Q: The target is the Tol-pal system-associated acyl-CoA thioesterase from Gammaproteobacteria: MGAPPEFSLPVRVYIEDTDAGGIVYYVNYLKFMERARTEYLRSFGYQHYALADEDFQFVVHSCEVRYLKPARIDDALHVTAALARIGRAGLDFVQQVRRDGELLCEGRVKVACVRASDLVPRALPTALRSAMQAAS

The starting nanobody, numbered sequentially along its chain: QVQLQESGGGLVQAGGSLRLSCAASGYYLDNSANGWYRQAPGKEREFVAAIIGPRNPHYADSVKGRFTISRDNAKNTVYLQMNSLKPEDTAVYYCAADNLRRSGDDYWGQGTQVTVSS

Co-folded model of the target and the binder:
């Protein structure tokens, strides 16, 4: 019972993440969210290197992002990743970028599971899907 | 031709232990996602435990702390150590291996019966 565990990745904003005004350039929020999804999947044992011989990968199908407040150079951010839906061949992520609990950016990212060899959709590995469902 | 063969099932009294084995042939388990599932009469098959990659075990809430999944790569075998067994654990237990190299086809064993009496 209770809310599902919230996965969160700490991210420090560096000068390379910002534009001339010292504010995080909007596309870099997508990079922060991608890192969070990568580490979330790693926590289930999906480590690209360790599973390099696996004939599946995740690709982004679509992404919706709302930019609410700016992040600035040297901000300490927390980037979340949570599953809103676990499908047969895809995952729907809800992600947030926060500074000291304040919501700066939120995203909804649909990822598809595909065969790595030809990028044709395939079902999620059964054990992986089961593990994700159990943790939700 | 991949085959998974479960063994180690049987009748045990509540509070007892069993160790299930799943030996694979025609397929190396060490780079795949392996799991145990169970199905009680009249119920849908449910997740019990998984081991994904080299050392990432996951468990259903109902078995956490009592069951341990492990893999012995030298024997190409996945184990499920079941301790503190309860009558509610009575089911046919199935081993599954996901063929991550071949388009998501799962391999399943034939199942082994576990019966826990009070």
């Amino acid at each position: 019972m209770g809310a599902p565990p919230e996965f969160s990745l700490p991210v420090r904003v560096y000068i390379e993440d910002t534009d001339a005004g010292g504010i995080v350039y909007y596309v870099n929020y997508l990079k922060f969210m991608e890192r969070a999804r990568t580490e979330y999947l790693r926590s289930f044992g999906y480590q690209h290197y360790a599973l390099a011989d696996e004939d599946f990968q995740f690709v982004v199908h679509s992404c919706e992002v709302r930019y609410l407040k700016p992040a600035r150079i040297d901000d300490a951010l927390h980037v979340t990743a949570a599953l809103a839906r676990i499908g047969r061949a895809g995952l729907d992520f809800v992600q947030q970028v926060r500074r000291d609990g304040e919501l700066l950016c939120e995203g909804r990212v649909k990822v598809a599971c595909v065969r790595a060899s030809d990028l044709v959709p395939r079902a999620l590995p059964t054990a992986l899907r089961s593990a994700m469902q159990a943790a939700s | 031709q991949v085959q998974l063969q479960e063994s180690g099932g049987g009748l045990v009294q509540a509070g007892g232990s069993l160790r299930l084995s799943c030996a694979a042939s025609g397929y190396y388990l060490d780079n795949s996602a392996n799991g145990w599932y169970r199905q009680a009469p009249g119920k849908e098959r449910e997740f019990v435990a998984a081991i994904i990659g080299p050392r990432n075990p996951h468990y259903a809430d109902s078995v956490k702390g009592r069951f341990t999944i492990s893999r012995d790569n030298a024997k190409n075998t996945v184990y499920l150590q079941m301790n503190s067994l309860k009558p509610e654990d009575t089911a046919v237990y199935y081993c599954a291996a996901d063929n991550l190299r071949r388009s998501g086809d799962d391999y399943w064993g034939q199942g082994t019966q576990v019966t826990v009496s009070s």

A: Every structure and binding effect described here is a computational prediction, not a measurement.

Q: What does R101Y/S103L do in the nanobody's CDR3?

A: The starting template cannot be placed reliably on the target, so neither residue has known partners. Computed binding goes down. The mutant's placement is just as uncertain, leaving no contacts to explain why.

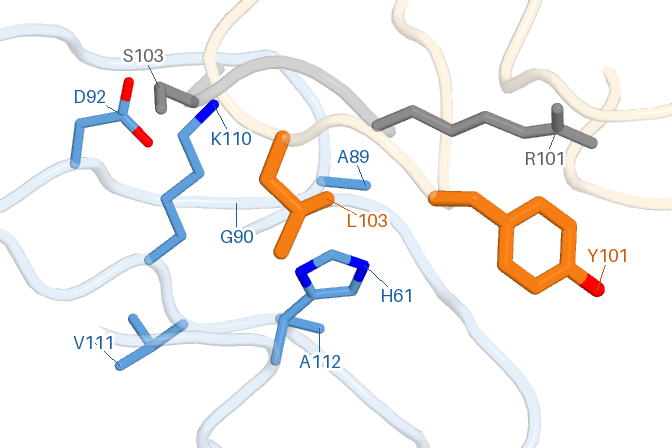
R101Y/S103L near target H61, D92 and K110, with the old binder laid onto the new pose; old side chains are gray, new ones orange and target residues blue. In every panel, a dashed line is a polar contact in that particular model; the discussion ignores those that don't recur across predictions.

Q: And N56I/R101M, in CDR2 and CDR3?

A: Again the old residues have no defined contacts, and predicted affinity decreases. The binder still finds no convincing position. Both mutants so far remove R101, but each has a second mutation that could be responsible.

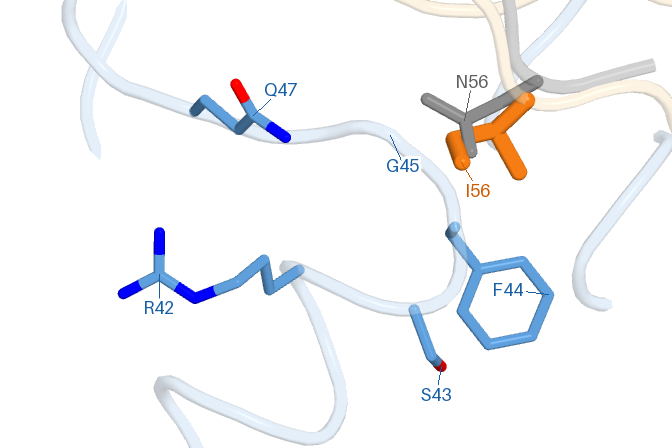
N56I beside target R42, S43, F44, G45 and Q47.

Q: What about N34T/N56H, in CDR1 and CDR2?

A: Neither asparagine has an assignable partner. The predicted effect is strongly positive, and this mutant becomes the template. The binder now has a defined position: its H56 lies against target S43, F44 and G45, at the end of a helix, while its T34 grazes target A127. Histidine's flat, polar ring plausibly suits that helix end, though the two mutations cannot be credited separately.

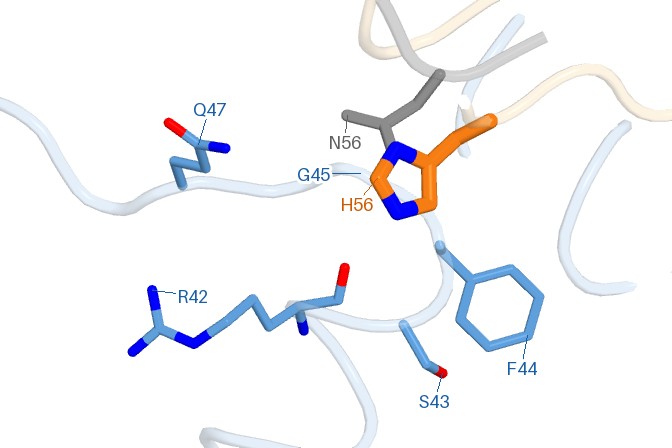
N56H with target R42, S43, F44, G45 and Q47.

Q: How does L100P/S103G fare in CDR3?

A: Binder L100 rests against target E54, F56 and P125 and shares a backbone hydrogen bond with target D55, while S103 makes no consistent contact. The mutant is predicted to stabilize the complex and becomes the template.

P100 touches only target D55, and G103 brushes target R88, R122 and A123. Binder A33 and A50 gain contacts with target P125 and A127, respectively, while binder D98 leaves target T126 and A127 and nears the like-charged D55. With contacts both lost and gained, the benefit may lie in loop shape, since proline restricts the backbone and glycine permits tight turns.

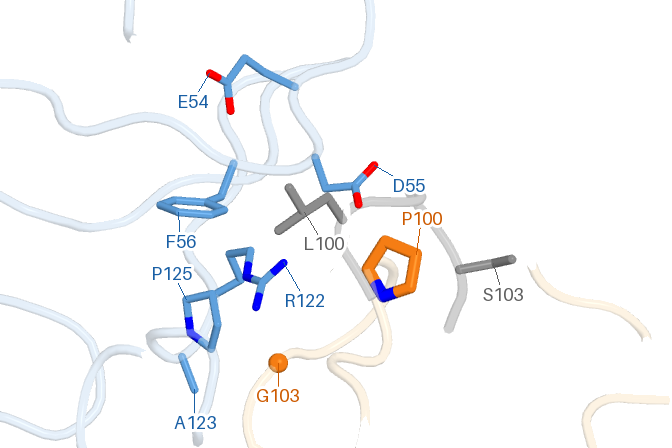
L100P/S103G among target E54, D55, F56, R122, A123 and P125.

Q: What happens with A33N/D106G?

A: Binder A33 in CDR1 sits against target P125, and D106 in CDR3 hydrogen-bonds to target T126. Computed binding goes down sharply, and the binder can no longer be placed with confidence. Asparagine may be too large or polar beside the proline, and glycine has no side chain to bond with the threonine. Either could matter.

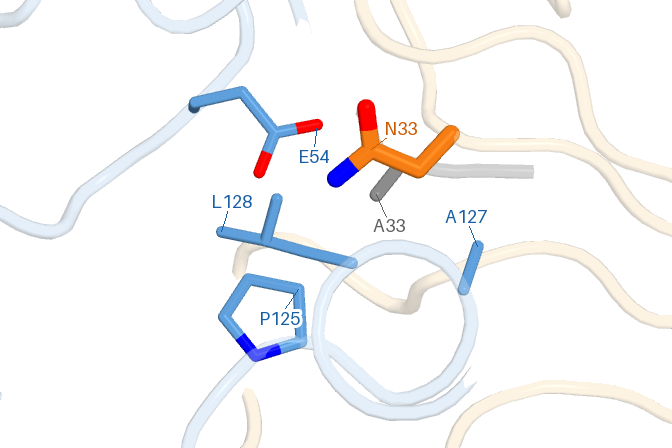
A33N near target E54, P125, A127 and L128.

Q: And T34L/I52V?

A: Binder T34 only skims target A127, whereas I52 in CDR2 nestles against target F44, G45 and L128. This is expected to be a weaker binder. Both new residues keep the same partners, so the contacts give no clear explanation. Valine, one carbon smaller, may fill that hydrophobic patch less well.

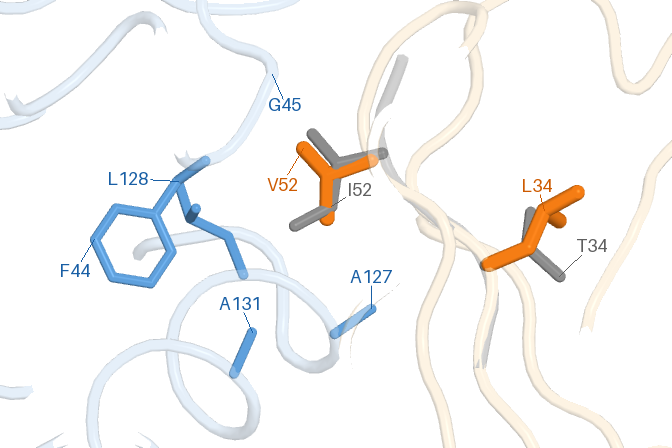
T34L/I52V with target F44, G45, A127, L128 and A131.

Q: What comes of replacing two glycines, with G53P/G104R?

A: Binder G53 in CDR2 lightly touches target G45, and G104 in CDR3 brushes target A123, L124 and T126. The predicted effect is strongly negative.

Binder P53 and I52 now meet target Y46, R104 grazes target R88, and the binder's G103 backbone bonds to target R122. However, binder A33 leaves target P125, and binder H56 and R101 lose hydrogen bonds to target R42 and R115, respectively. The loops may need glycine's flexibility at one or both sites.

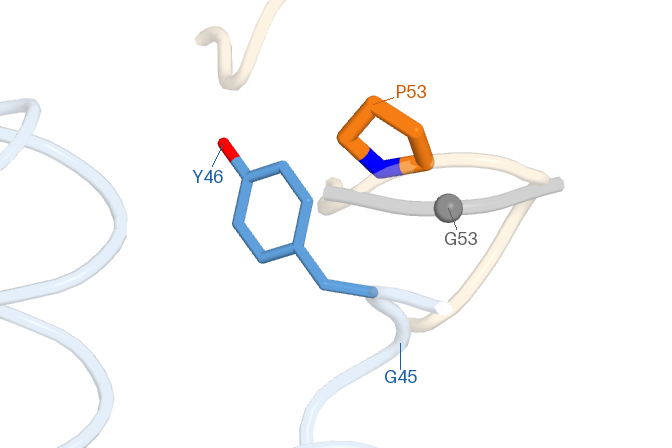
G53P next to target G45 and Y46.

Q: How about Y27E/D106M?

A: Binder Y27 in CDR1 has a glancing contact with target D55, and D106 has its hydrogen bond to target T126. Predicted affinity decreases steeply.

E27 finds no lasting partner, and M106 leans on target T126 without the bond. Binder A33 trades target P125 for a backbone bond to target E54, while binder A50 and H56 lose target A127 and R42, respectively. Losing the polar link may loosen the interface, and glutamate could also be repelled by target D55.

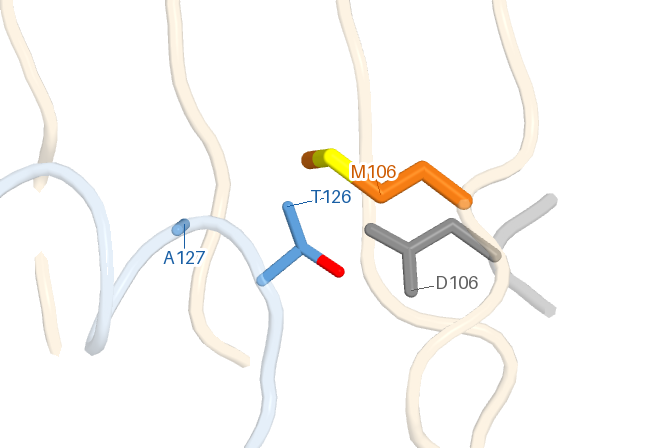
D106M beside target T126 and A127.

Q: What does I52G/G53S do to CDR2?

A: Binder I52 covers target F44, G45 and L128, with G53 just reaching target G45. The mutant is predicted to destabilize the complex severely, and no reliable placement remains. Stripping the side chain from position 52 probably removes a hydrophobic anchor, although the serine may contribute.

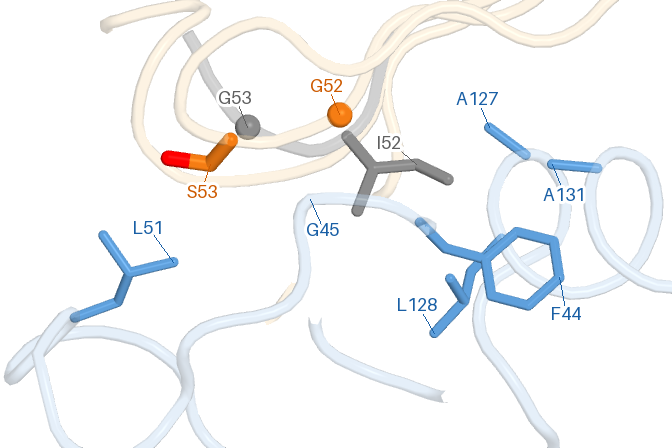
I52G/G53S near target F44, G45, L51, A127, L128 and A131.

Q: And P100S/G103A in CDR3?

A: Binder P100 lies against target D55, and G103 skims target R88, R122 and A123. Computed binding goes down. S100 still meets target D55 and A103 presses more closely on target R122 and A123, but the binder's R101 backbone loses its bond to target R115. This fits the idea that proline and glycine matter through loop shape.

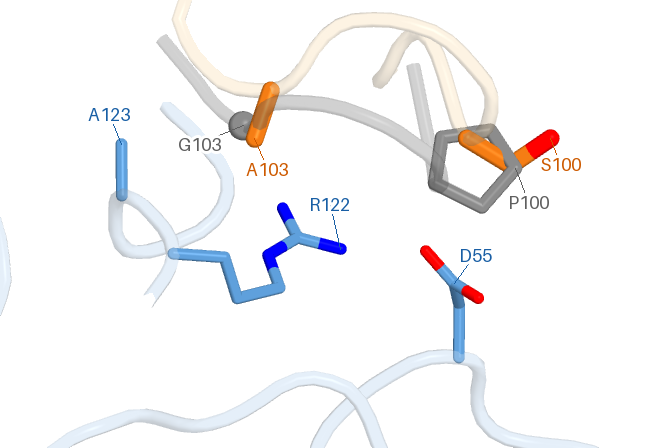
P100S/G103A with target D55, R122 and A123.

Q: What is the effect of A33S/I52V?

A: Binder A33 contacts target P125, and I52 contacts target F44, G45 and L128. The predicted effect is negative.

V52 keeps its partners, while S33 leaves the proline to hydrogen-bond with target E54. Binder H56 loses its bond to target R42, and binder D98 now lies near the like-charged target E54 instead of D55. The new hydrogen bonds may not repay the lost nonpolar contact, but I52V, common to two unfavorable mutants, is also suspect.

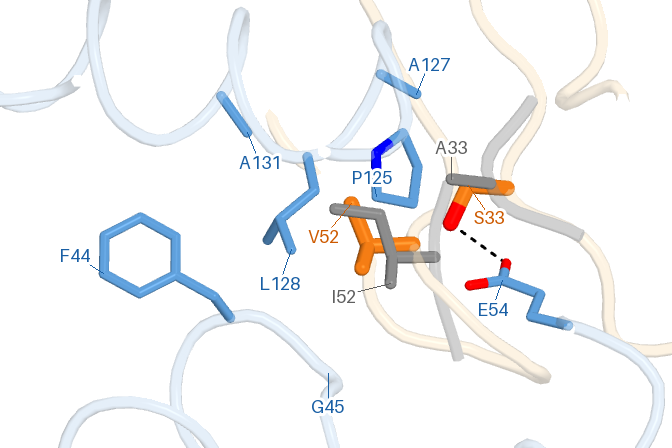
A33S/I52V among target F44, G45, E54, P125, A127 and L128.

Q: What about G53S/N99Q?

A: Binder G53 makes slight contact with target G45, as does CDR3's N99 with target R122. Predicted affinity decreases. S53 sits more firmly against target G45, while Q99 has no persistent partner. Such small contact changes explain little, though position 53 may prefer glycine's backbone freedom.

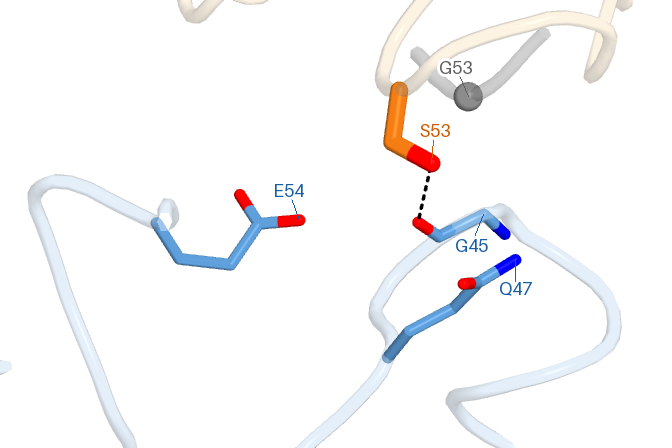
G53S near target G45, Q47 and E54.

Q: How does I52L/H56G turn out?

A: Binder I52 occupies the patch at target F44, G45 and L128. Binder H56 lies along target S43, F44 and G45 and hydrogen-bonds to the target's R42 backbone. The mutant is expected to be a much weaker binder.

L52 contacts target F44, A127 and L128, but G56 merely grazes target G45, which binder R55 now touches. Binder A50 loses target A127, and binder H58 loses its bond to the target's F44 backbone. Removing the histidine ring is the likelier cause, since leucine still covers the hydrophobic patch.

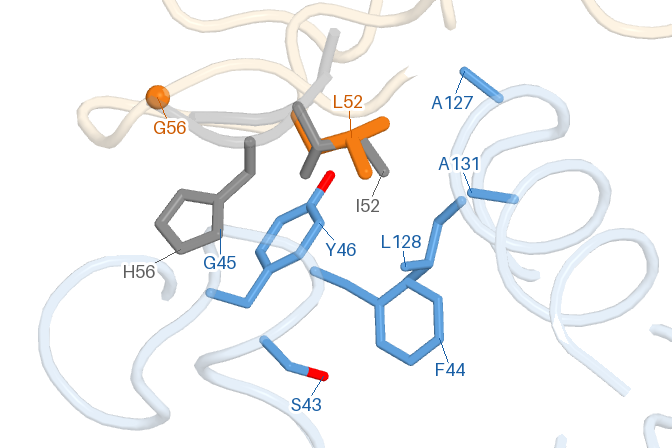
I52L/H56G with target S43, F44, G45, Y46, A127 and L128.

Q: And D98F/D106E in CDR3?

A: Binder D98 forms a salt bridge with target R122 and touches target P125, though it is near the like-charged target D55. Binder D106 bonds to target T126. Computed binding goes down a long way.

The binder shifts position. F98 meets target F56, R122 and P125, E106 touches target P125 and bonds to T126, and framework Y37 also bonds to that threonine. But the salt bridge is gone, and binder A33, P100 and R101 lose target P125, D55 and R115, respectively. The larger side chains seem to gain local contacts at the expense of the overall fit.

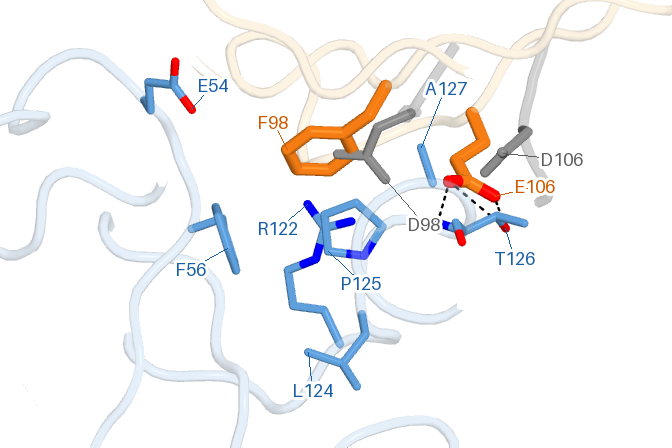
D98F/D106E among target E54, F56, R122, P125 and T126.

Q: What does D98L/R101P do?

A: Binder D98 pairs with target R122 beside P125, and the binder's R101 backbone bonds to target R115. The predicted effect is strongly negative, with no trustworthy placement left. Leucine, like phenylalanine, cannot form the salt bridge, and a second proline directly after P100 may distort CDR3.

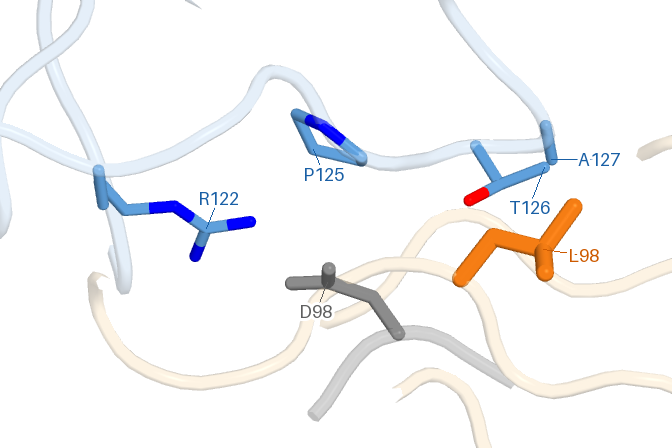
D98L near target R122, P125, T126 and A127, with the mutant laid onto the earlier design's pose.

Q: And G53T/R102W?

A: Binder G53 brushes target G45, and R102 in CDR3 shares a backbone hydrogen bond with target A123. Predicted affinity decreases greatly, and the binder's position becomes uncertain, so contacts cannot supply a reason. Branched threonine may strain CDR2, or bulky tryptophan may disturb CDR3.

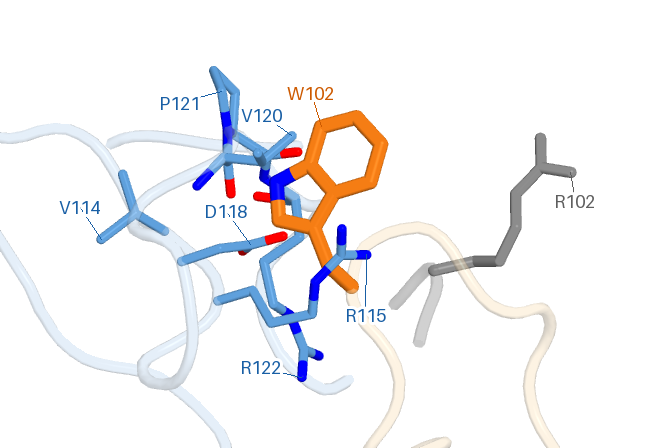
R102W near target V114, R115, D118, V120, P121 and R122, with the mutant laid onto the earlier design's pose.

Q: What happens with I52L/P54R in CDR2?

A: Binder I52 rests on target F44, G45 and L128, while P54 has no regular partner. The mutant is predicted to stabilize the complex and becomes the template.

L52 spans target F44, Y46, A127 and L128, R54 forms a salt bridge with target D53, and the binder's G53 backbone bonds to target Y46. Binder H56 and H58 give up their hydrogen bonds to the target's R42 and F44 backbone. The new charge pair and broader hydrophobic contact probably outweigh those losses, though neither mutation is tested alone. Leucine's presence here also points toward H56G as the trouble in I52L/H56G.

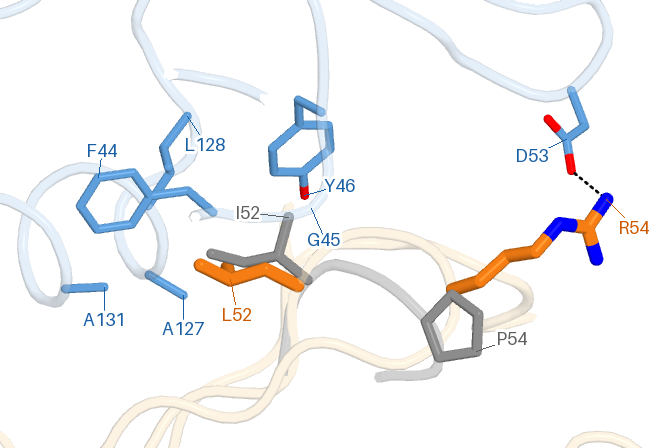
I52L/P54R with target F44, G45, Y46, D53, A127 and L128.

Q: How about D30G/P57T?

A: Neither binder residue, D30 in CDR1 or P57 in CDR2, engages the target consistently. Computed binding is essentially unchanged, and the template stays. The replacements make no lasting contact either, which probably explains the tolerance.

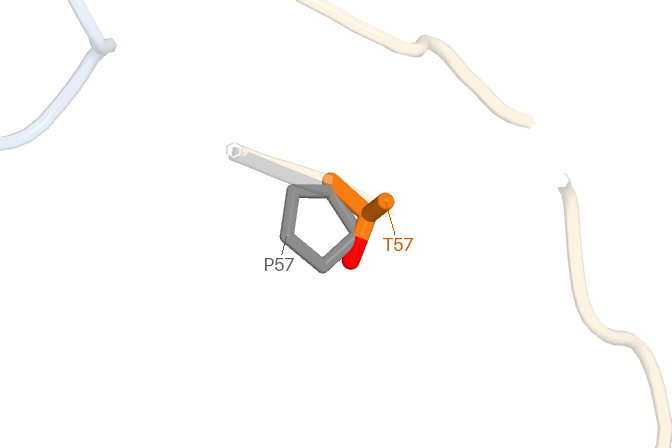
P57T, with no target residue close enough to be drawn.

Q: Which design is best overall?

A: The template carrying N34T/I52L/P54R/N56H/L100P/S103G. It has a confidently modelled interface and is expected to be a much stronger binder than the start.

Its sequence is: QVQLQESGGGLVQAGGSLRLSCAASGYYLDNSATGWYRQAPGKEREFVAAILGRRHPHYADSVKGRFTISRDNAKNTVYLQMNSLKPEDTAVYYCAADNPRRGGDDYWGQGTQVTVSS

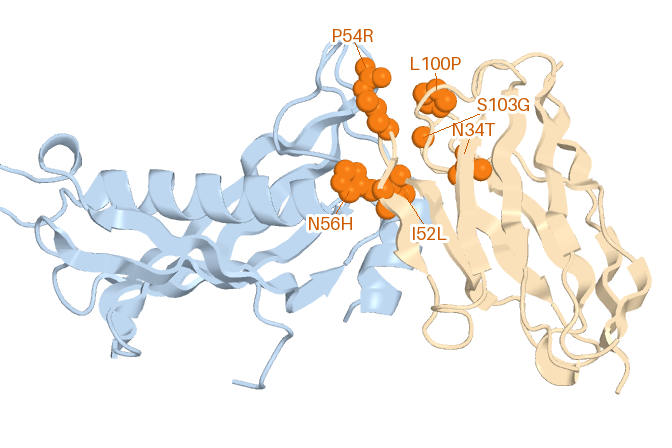
The whole final complex, with the target pale blue, the binder pale orange and side chains that differ from the start as orange spheres.

Q: What does this target want from a binder?

A: Mutations come in pairs, so single-position preferences are inferences. In CDR2, the predictions favor an aliphatic side chain such as leucine at binder position 52, against target F44, Y46, A127 and L128. Around it they favor glycine at 53, arginine at 54 to pair with target D53, and histidine at 56 along target S43 to G45.

In CDR3, they favor aspartate at 98 for target R122 and at 106 for target T126, with proline at 100 and glycine at 103, probably to shape the loop. Small nonpolar A33 and A50 on the binder suit target P125 and A127. Binder N31 bonds to target D53 and binder H58 touches target F44 and A131, while framework Y37 and F47 meet the target helix from S130 to A134, though none of these four is varied.

The predictions argue against shrinking binder residue 52, stripping the ring from 56, replacing glycine 53, making 33 polar, or exchanging either of those CDR3 aspartates. Extra local contacts are a poor trade when they displace the rest of the interface.